User: My target is a GNAT-family acetyltransferase from Gammaproteobacteria, and my binder is a nanobody.

Target: MPYQPIFELTHNHTLELLALYRKQWWSTSRTLEQTQLCIENSTLCVGIVNEEQQLIGFARVLSDKVFKALIFDVIVDSDYQGQGISTLNLDCIKTHPSLARVQHFELYCLPDMFDFYRKQGFSDEVSGVKLMRLTNPILDNK

Starting nanobody: DVQLVESGGGLVQPGGSLRLSCAASESISGSYDMAWYRQGPGEQRELVAVIIPYGVTMYADSVKGRFTISRDNAKNMVYLLMSNLRPEDTAVYYCNRVKRSPWGQGTQVTVSS

The predicted pose of the binder on its target:
Amino acid sequence: MPYQPIFELTHNHTLELLALYRKQWWSTSRTLEQTQLCIENSTLCVGIVNEEQQLIGFARVLSDKVFKALIFDVIVDSDYQGQGISTLNLDCIKTHPSLARVQHFELYCLPDMFDFYRKQGFSDEVSGVKLMRLTNPILDNK
Amino acid sequence: DVQLVESGGGLVQPGGSLRLSCAASESISGSYDMAWYRQGPGEQRELVAVIIPYGVTMYADSVKGRFTISRDNAKNMVYLLMSNLRPEDTAVYYCNRVKRSPWGQGTQVTVSS
């Protein structure tokens, strides 16, 4: 695979990430400022770049480095799907030395992604734990 | 049933260098996430370097810039080149697949002034 992981995004990579976010149904309205804050406040960001150093894959992690590493915003550029880019990205996260003592790696996904994540070692058998969400009323834009 | 044998440890002065070797009993190169760990006296085992497919390497902050992990797929070997060694690098060093057991005997590295 000619693609390379990066662990620090340049300004240009941040602009490319913003473009990737705007193609995702769950993040179409993200601003540059929100994207910058998101990167700055993540424990680990992993980008995947092509031969021209363009960003074609991304994921970010929030972690206390002890109990949980929450993986968010797993994206592959639509022109590069089916080439193992998300697998490489997740492998970087799961094996990163800064997360070596983390007990659980967790993520949210739609059911059509279950087979993919199960091949990566994830399971939905979590003792009946369910997601509860409170939406901040001041930011509620439904 | 992959057996891993570490070697290349020894006594070295601060600022010195050593190259550790890890020999595998069967083909593990290229497709596995391989790592070096270390365990100092009275300490827990620490992950210090990782090599995953496509030649991607990652390092603990305590060794970044001083240690280099590499692999030789044809020989089923993983290496750790340690440079600018410090007394706090004194430990038994272990090679393994990331997050796997069992552990080999390890190889002792002692950095002493």

What is the site like?

Reply: It covers a target helix bearing L88, D91, C92, K94 and T95, the following loop with H96, P97, A100 and R101, and N-terminal residues M1, P5 and F7. The nanobody meets it with all three CDRs and part of its framework. Numbering is sequential along each chain, not by an antibody scheme. All structures and binding effects here are computed predictions, not laboratory measurements.

User: Call the best design so far the parent. What does Y54F do to it?

Reply: It gives a predicted loss. Y54 in CDR2 rests against target M1, and without its hydroxyl the nanobody has no reliable placement. That contact alone doesn't explain why the hydroxyl matters.

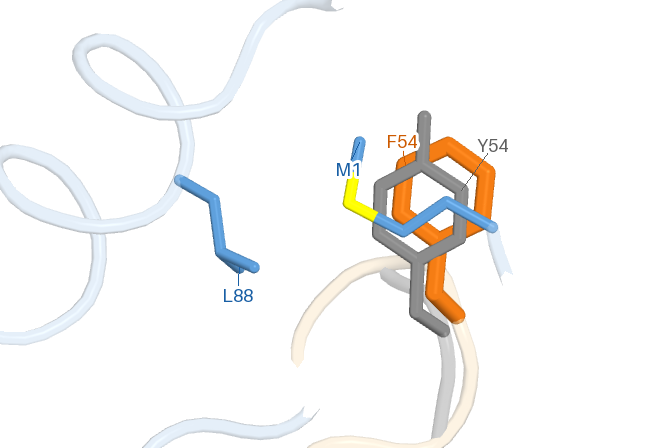
Y54F near target M1 and L88, with the old side chain gray, the new one orange and target residues blue. Here and below, any dashes link polar atoms that lie close in one sampled model; the description keeps to bonds found in a majority of the models.

User: What about K99L in CDR3?

Reply: This change is predicted to be damaging. K99 hydrogen-bonds to the backbone of target K94, which a leucine side chain cannot do. That may be why the binding mode becomes uncertain.

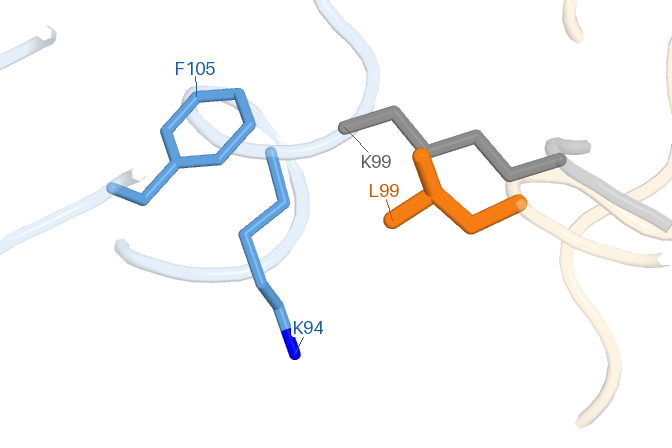
K99L with target K94 and F105.

User: And P53T, M58H and Y59L together in CDR2?

Reply: They bring a predicted loss, with no dependable pose. P53 and Y59 only graze the target, whereas M58 nestles among target F7, C92, T95, H96 and P97. A rigid, polar histidine may suit that patch poorly, though no single change can be blamed.

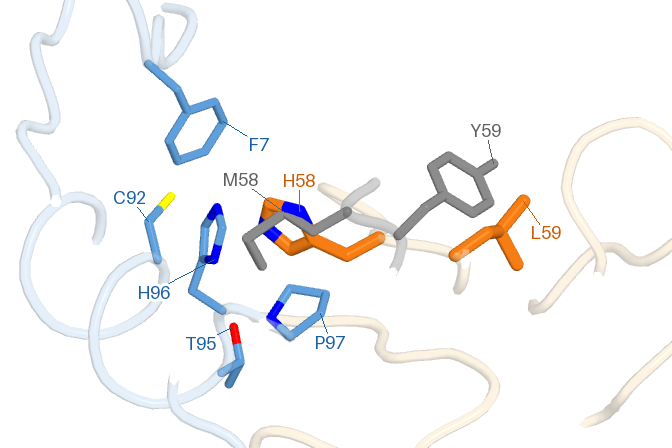
M58H and Y59L with target F7, C92, T95, H96 and P97.

User: How do I52R, V56F and Y59R fare?

Reply: The combination is predicted to be damaging. In the parent, I52 lies against target D91, C92 and T95, and V56 against target P5. Larger side chains might crowd these spots, but the new complex is too uncertain to show it.

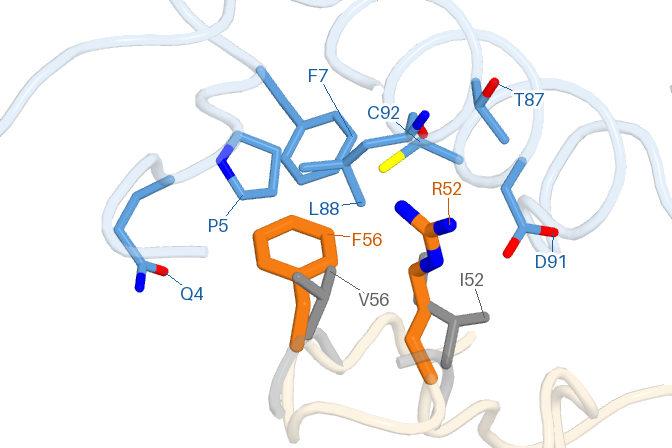
I52R and V56F laid onto the parent's pose, near target P5, F7, D91 and C92.

User: What happens with D33G in CDR1?

Reply: The result is a predicted loss. D33 touches target T95 and sits near the like-charged target D91. Glycine removes that charge, but also gives up the packing and loosens the backbone, which may explain why no clear pose emerges.

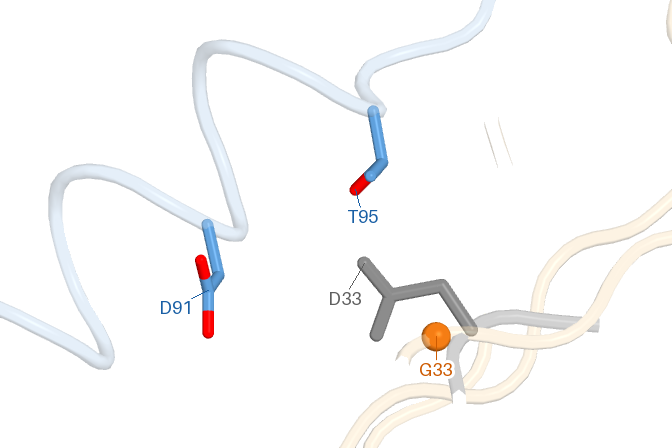
D33G with target D91 and T95.

User: And I52L?

Reply: It is predicted to be damaging, leaving the docking unresolved. Leucine matches isoleucine in size but branches further out, so the fit against target D91, C92 and T95 probably depends on shape.

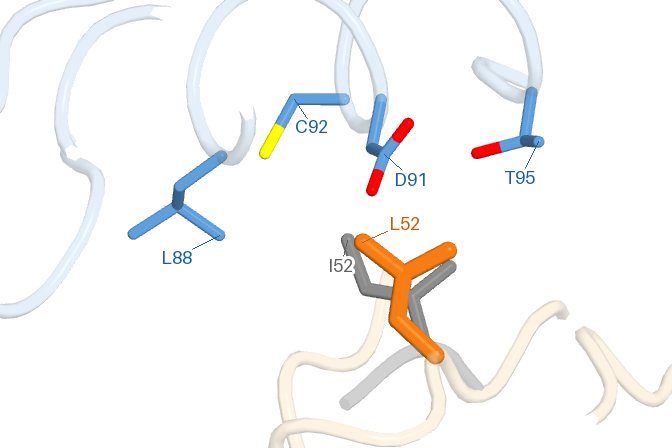
I52L with target L88, D91, C92 and T95.

User: What about V50Q, I52V and Y54S?

Reply: This design shows a predicted loss and cannot be placed with confidence. The parent's V50 covers target T95 and P97, I52 the helix, and Y54 target M1. Making one polar and shrinking the other two plausibly erodes CDR2's packing.

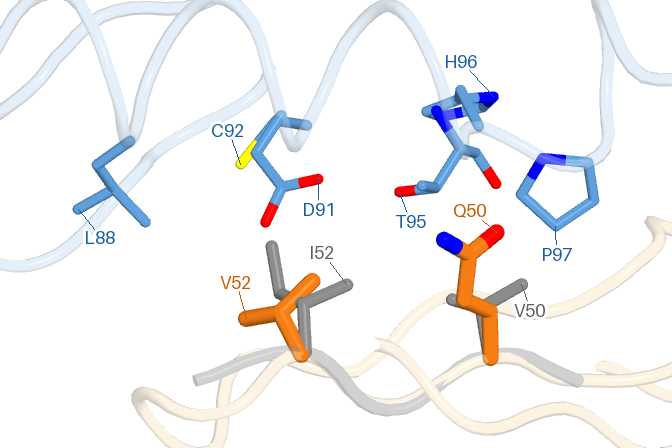
I52V and V50Q laid onto the parent's pose, near target D91, C92, T95 and P97.

User: How about D33N, Y59V and V98E?

Reply: Together they are predicted to be damaging, with no trustworthy pose. Asparagine removes a negative charge near target D91, but glutamate adds one where V98 of CDR3 leans on target T95. Their effects cannot be separated from each other or from Y59V.

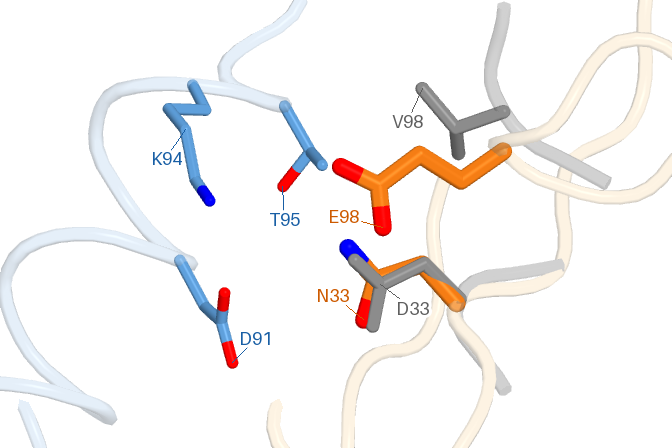
D33N and V98E with target D91, K94 and T95.

User: And P53L, Y54F and M58V?

Reply: A predicted loss follows, and the placement is again unclear. Valine may be too short to span the patch from target F7 to P97 as methionine does, although Y54F already does harm alone.

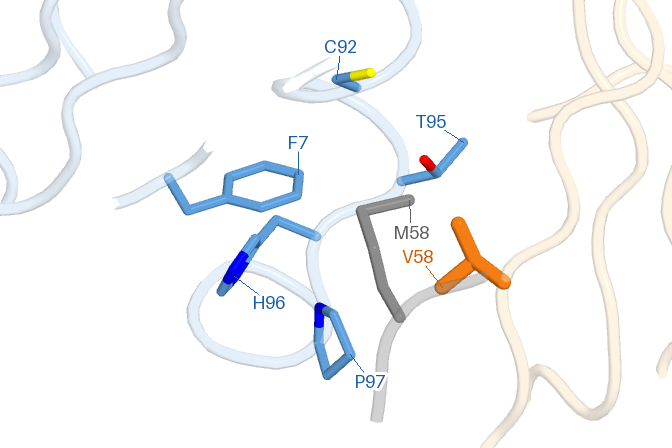
M58V with target F7, C92, T95, H96 and P97.

User: What does V56T do?

Reply: It is predicted to be damaging. Threonine keeps valine's shape but swaps a methyl for a hydroxyl, and the pose becomes unreliable. The contact with target P5 likely favors a nonpolar partner.

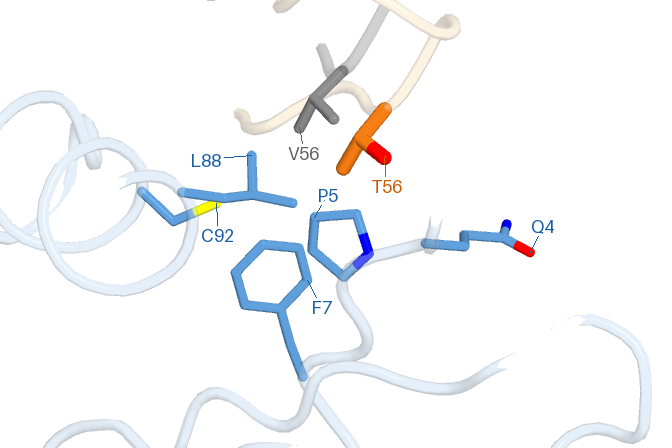
V56T with target Q4, P5, F7, L88 and C92.

User: What about D33R?

Reply: This is a large predicted gain, and the design replaces the starting nanobody as the parent. Where aspartate faces target D91 with a like charge, arginine forms a salt bridge. Since glycine does harm here, the benefit seems to come from adding attraction as well as removing repulsion.

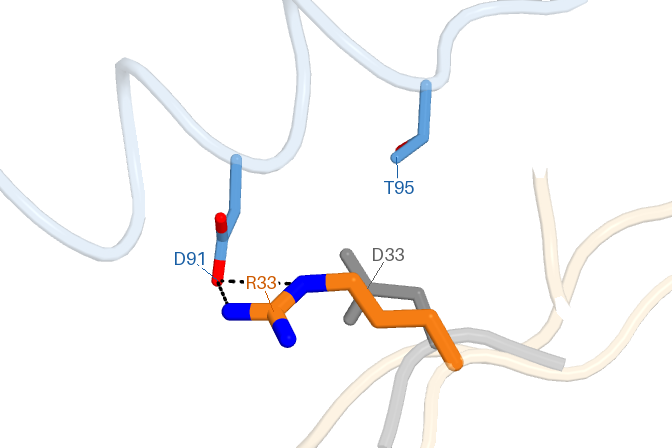
D33R with target D91 and T95.

User: How do S31D, Y32D and P53K do on that parent?

Reply: They are predicted to be advantageous, and all three are carried forward. CDR1 positions 31 and 32 make no lasting target contact before or after. P53 brushes target L88 and D91, while K53 brushes target T87 and L88. Elsewhere, binder Y54 gains packing on target L88, and binder K99 loses its hydrogen bond. The added packing may help, but no one change can take the credit.

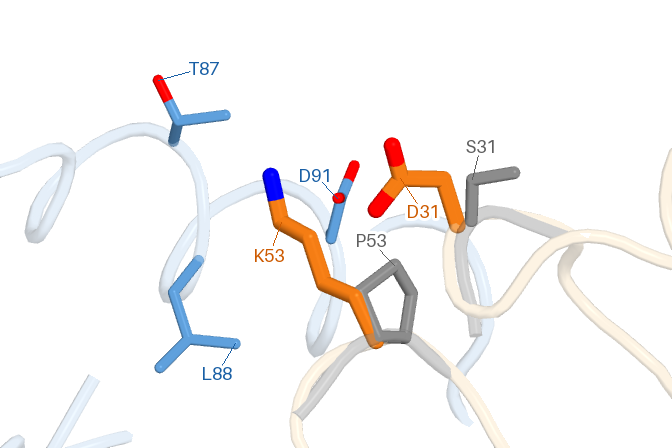
P53K and S31D with target T87, L88 and D91.

User: And R33S, K53R and M58F?

Reply: That set yields a predicted loss, with a shifted pose. S33 hydrogen-bonds to target D91 in place of the salt bridge. F58 keeps target F7 and C92 but gives up T95, H96 and P97. R53 hydrogen-bonds to the backbone of target Q83 and lies along G84, T87 and L88.

Binder I52 also picks up target L88, while binder L47 and V50 slide from the target's P97 loop onto T95. The new contacts apparently fail to repay those lost.

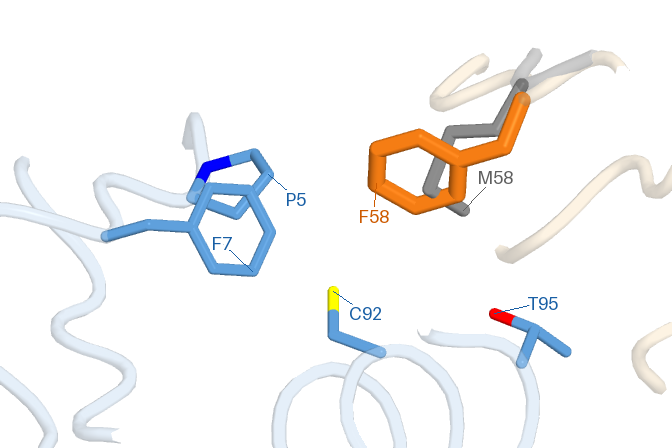
M58F, with the parent laid onto the new pose, near target P5, F7, C92 and T95.

User: What does I52L do in the current parent?

Reply: It is again predicted to be damaging. Leucine still meets target D91, C92 and T95, but binder Y54 loses contact with target L88. Isoleucine's shape may help position its CDR2 neighbor.

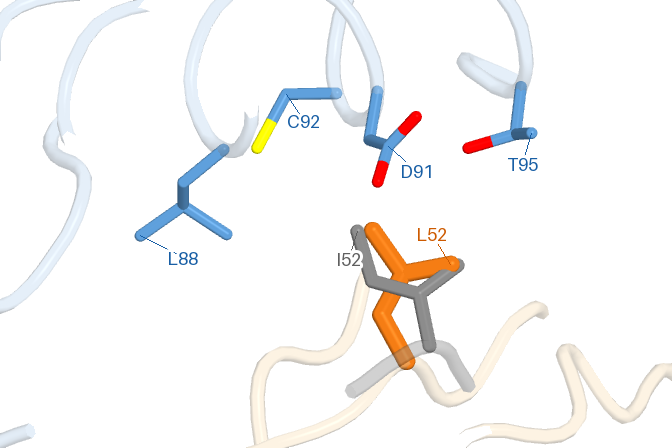
I52L with target L88, D91, C92 and T95.

User: How about Y54T?

Reply: The predicted loss is large, and no convincing pose remains. Y54 spans target M1 and L88, probably beyond threonine's reach. Taken with Y54F, this suggests that both ring and hydroxyl matter.

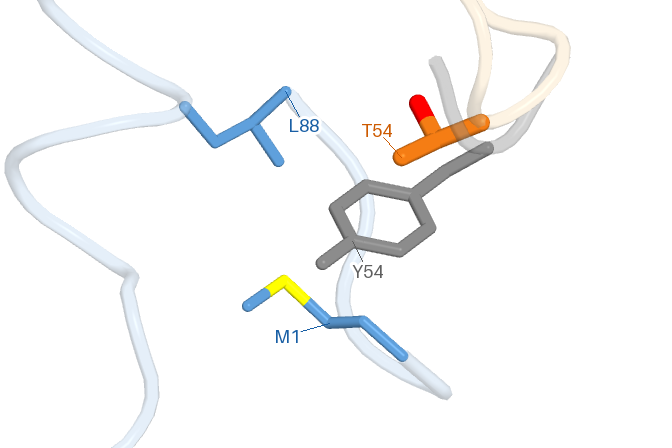
Y54T laid onto the parent's pose, near target M1 and L88.

User: And T57Y in CDR2?

Reply: It is predicted to be severely damaging, leaving the placement in doubt. T57 only skims target F7, so the contacts don't explain an effect this large.

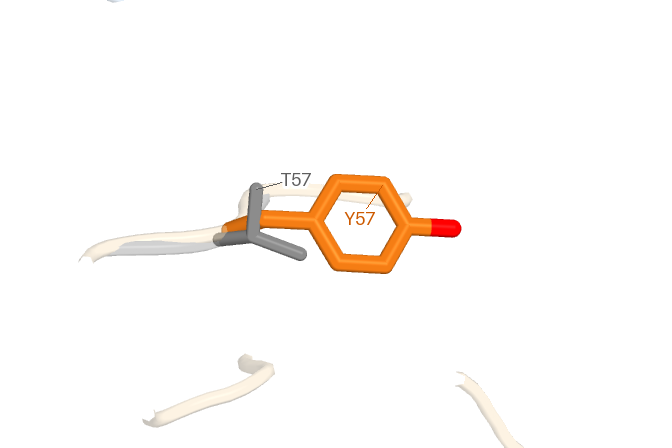
T57Y, with no target residue close enough to be drawn.

User: What happens with M58Q?

Reply: It causes a large predicted loss. Methionine contacts target F7, C92, T95, H96 and P97, whereas glutamine gives no credible pose. The two are similar in length, so polarity is the likely problem on this mostly nonpolar patch.

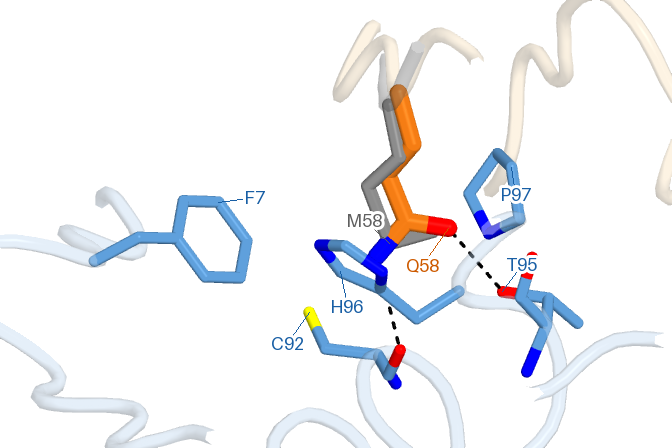
M58Q with target F7, C92, T95, H96 and P97.

User: What about R100S in CDR3?

Reply: This change brings a predicted gain and is kept. Neither arginine nor serine touches the target consistently, so the contacts offer no reason.

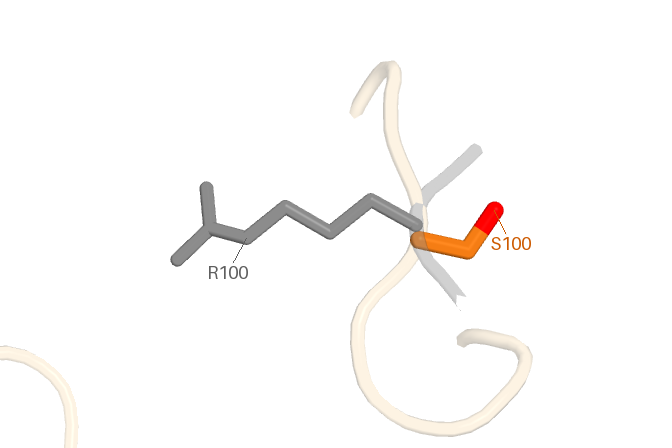
R100S, with no target residue close enough to be drawn.

User: Which design is best overall?

Reply: The one carrying S31D, Y32D, D33R, P53K and R100S. It shows a large predicted gain over the start, with moderate confidence in its modelled interface.

Its sequence: DVQLVESGGGLVQPGGSLRLSCAASESISGDDRMAWYRQGPGEQRELVAVIIKYGVTMYADSVKGRFTISRDNAKNMVYLLMSNLRPEDTAVYYCNRVKSSPWGQGTQVTVSS

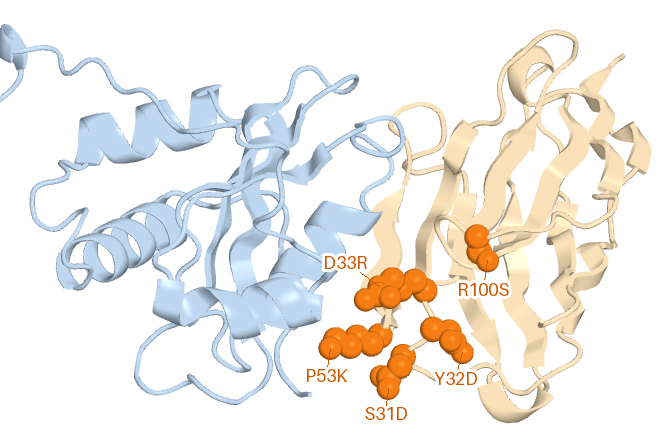
The whole final complex, with the target pale blue, the binder pale orange and side chains that differ from the start as orange spheres.

User: What does this target want from a binder?

Reply: The predictions favor arginine at binder position 33, paired with target D91 despite the nearby positive charge of target K94. They also favor closely fitted, largely nonpolar CDR2 side chains: isoleucine at 52 on the helix, tyrosine at 54 across target M1 and L88, valine at 56 on target P5, and flexible methionine at 58 between target F7 and P97.

Around these, binder L47 and V50 cover target P97, Q44 hydrogen-bonds to target R101, and K99 again reaches the backbone of target K94. Binder K53, now resting on target L88, is favored as a group with D31 and D32, and S100 is favored without steady contact.

The predictions argue against aspartate or glycine at 33, altered branching at 52, trimming the tyrosine at 54, polar replacements at 56 or 58, tyrosine at 57 and leucine at 99.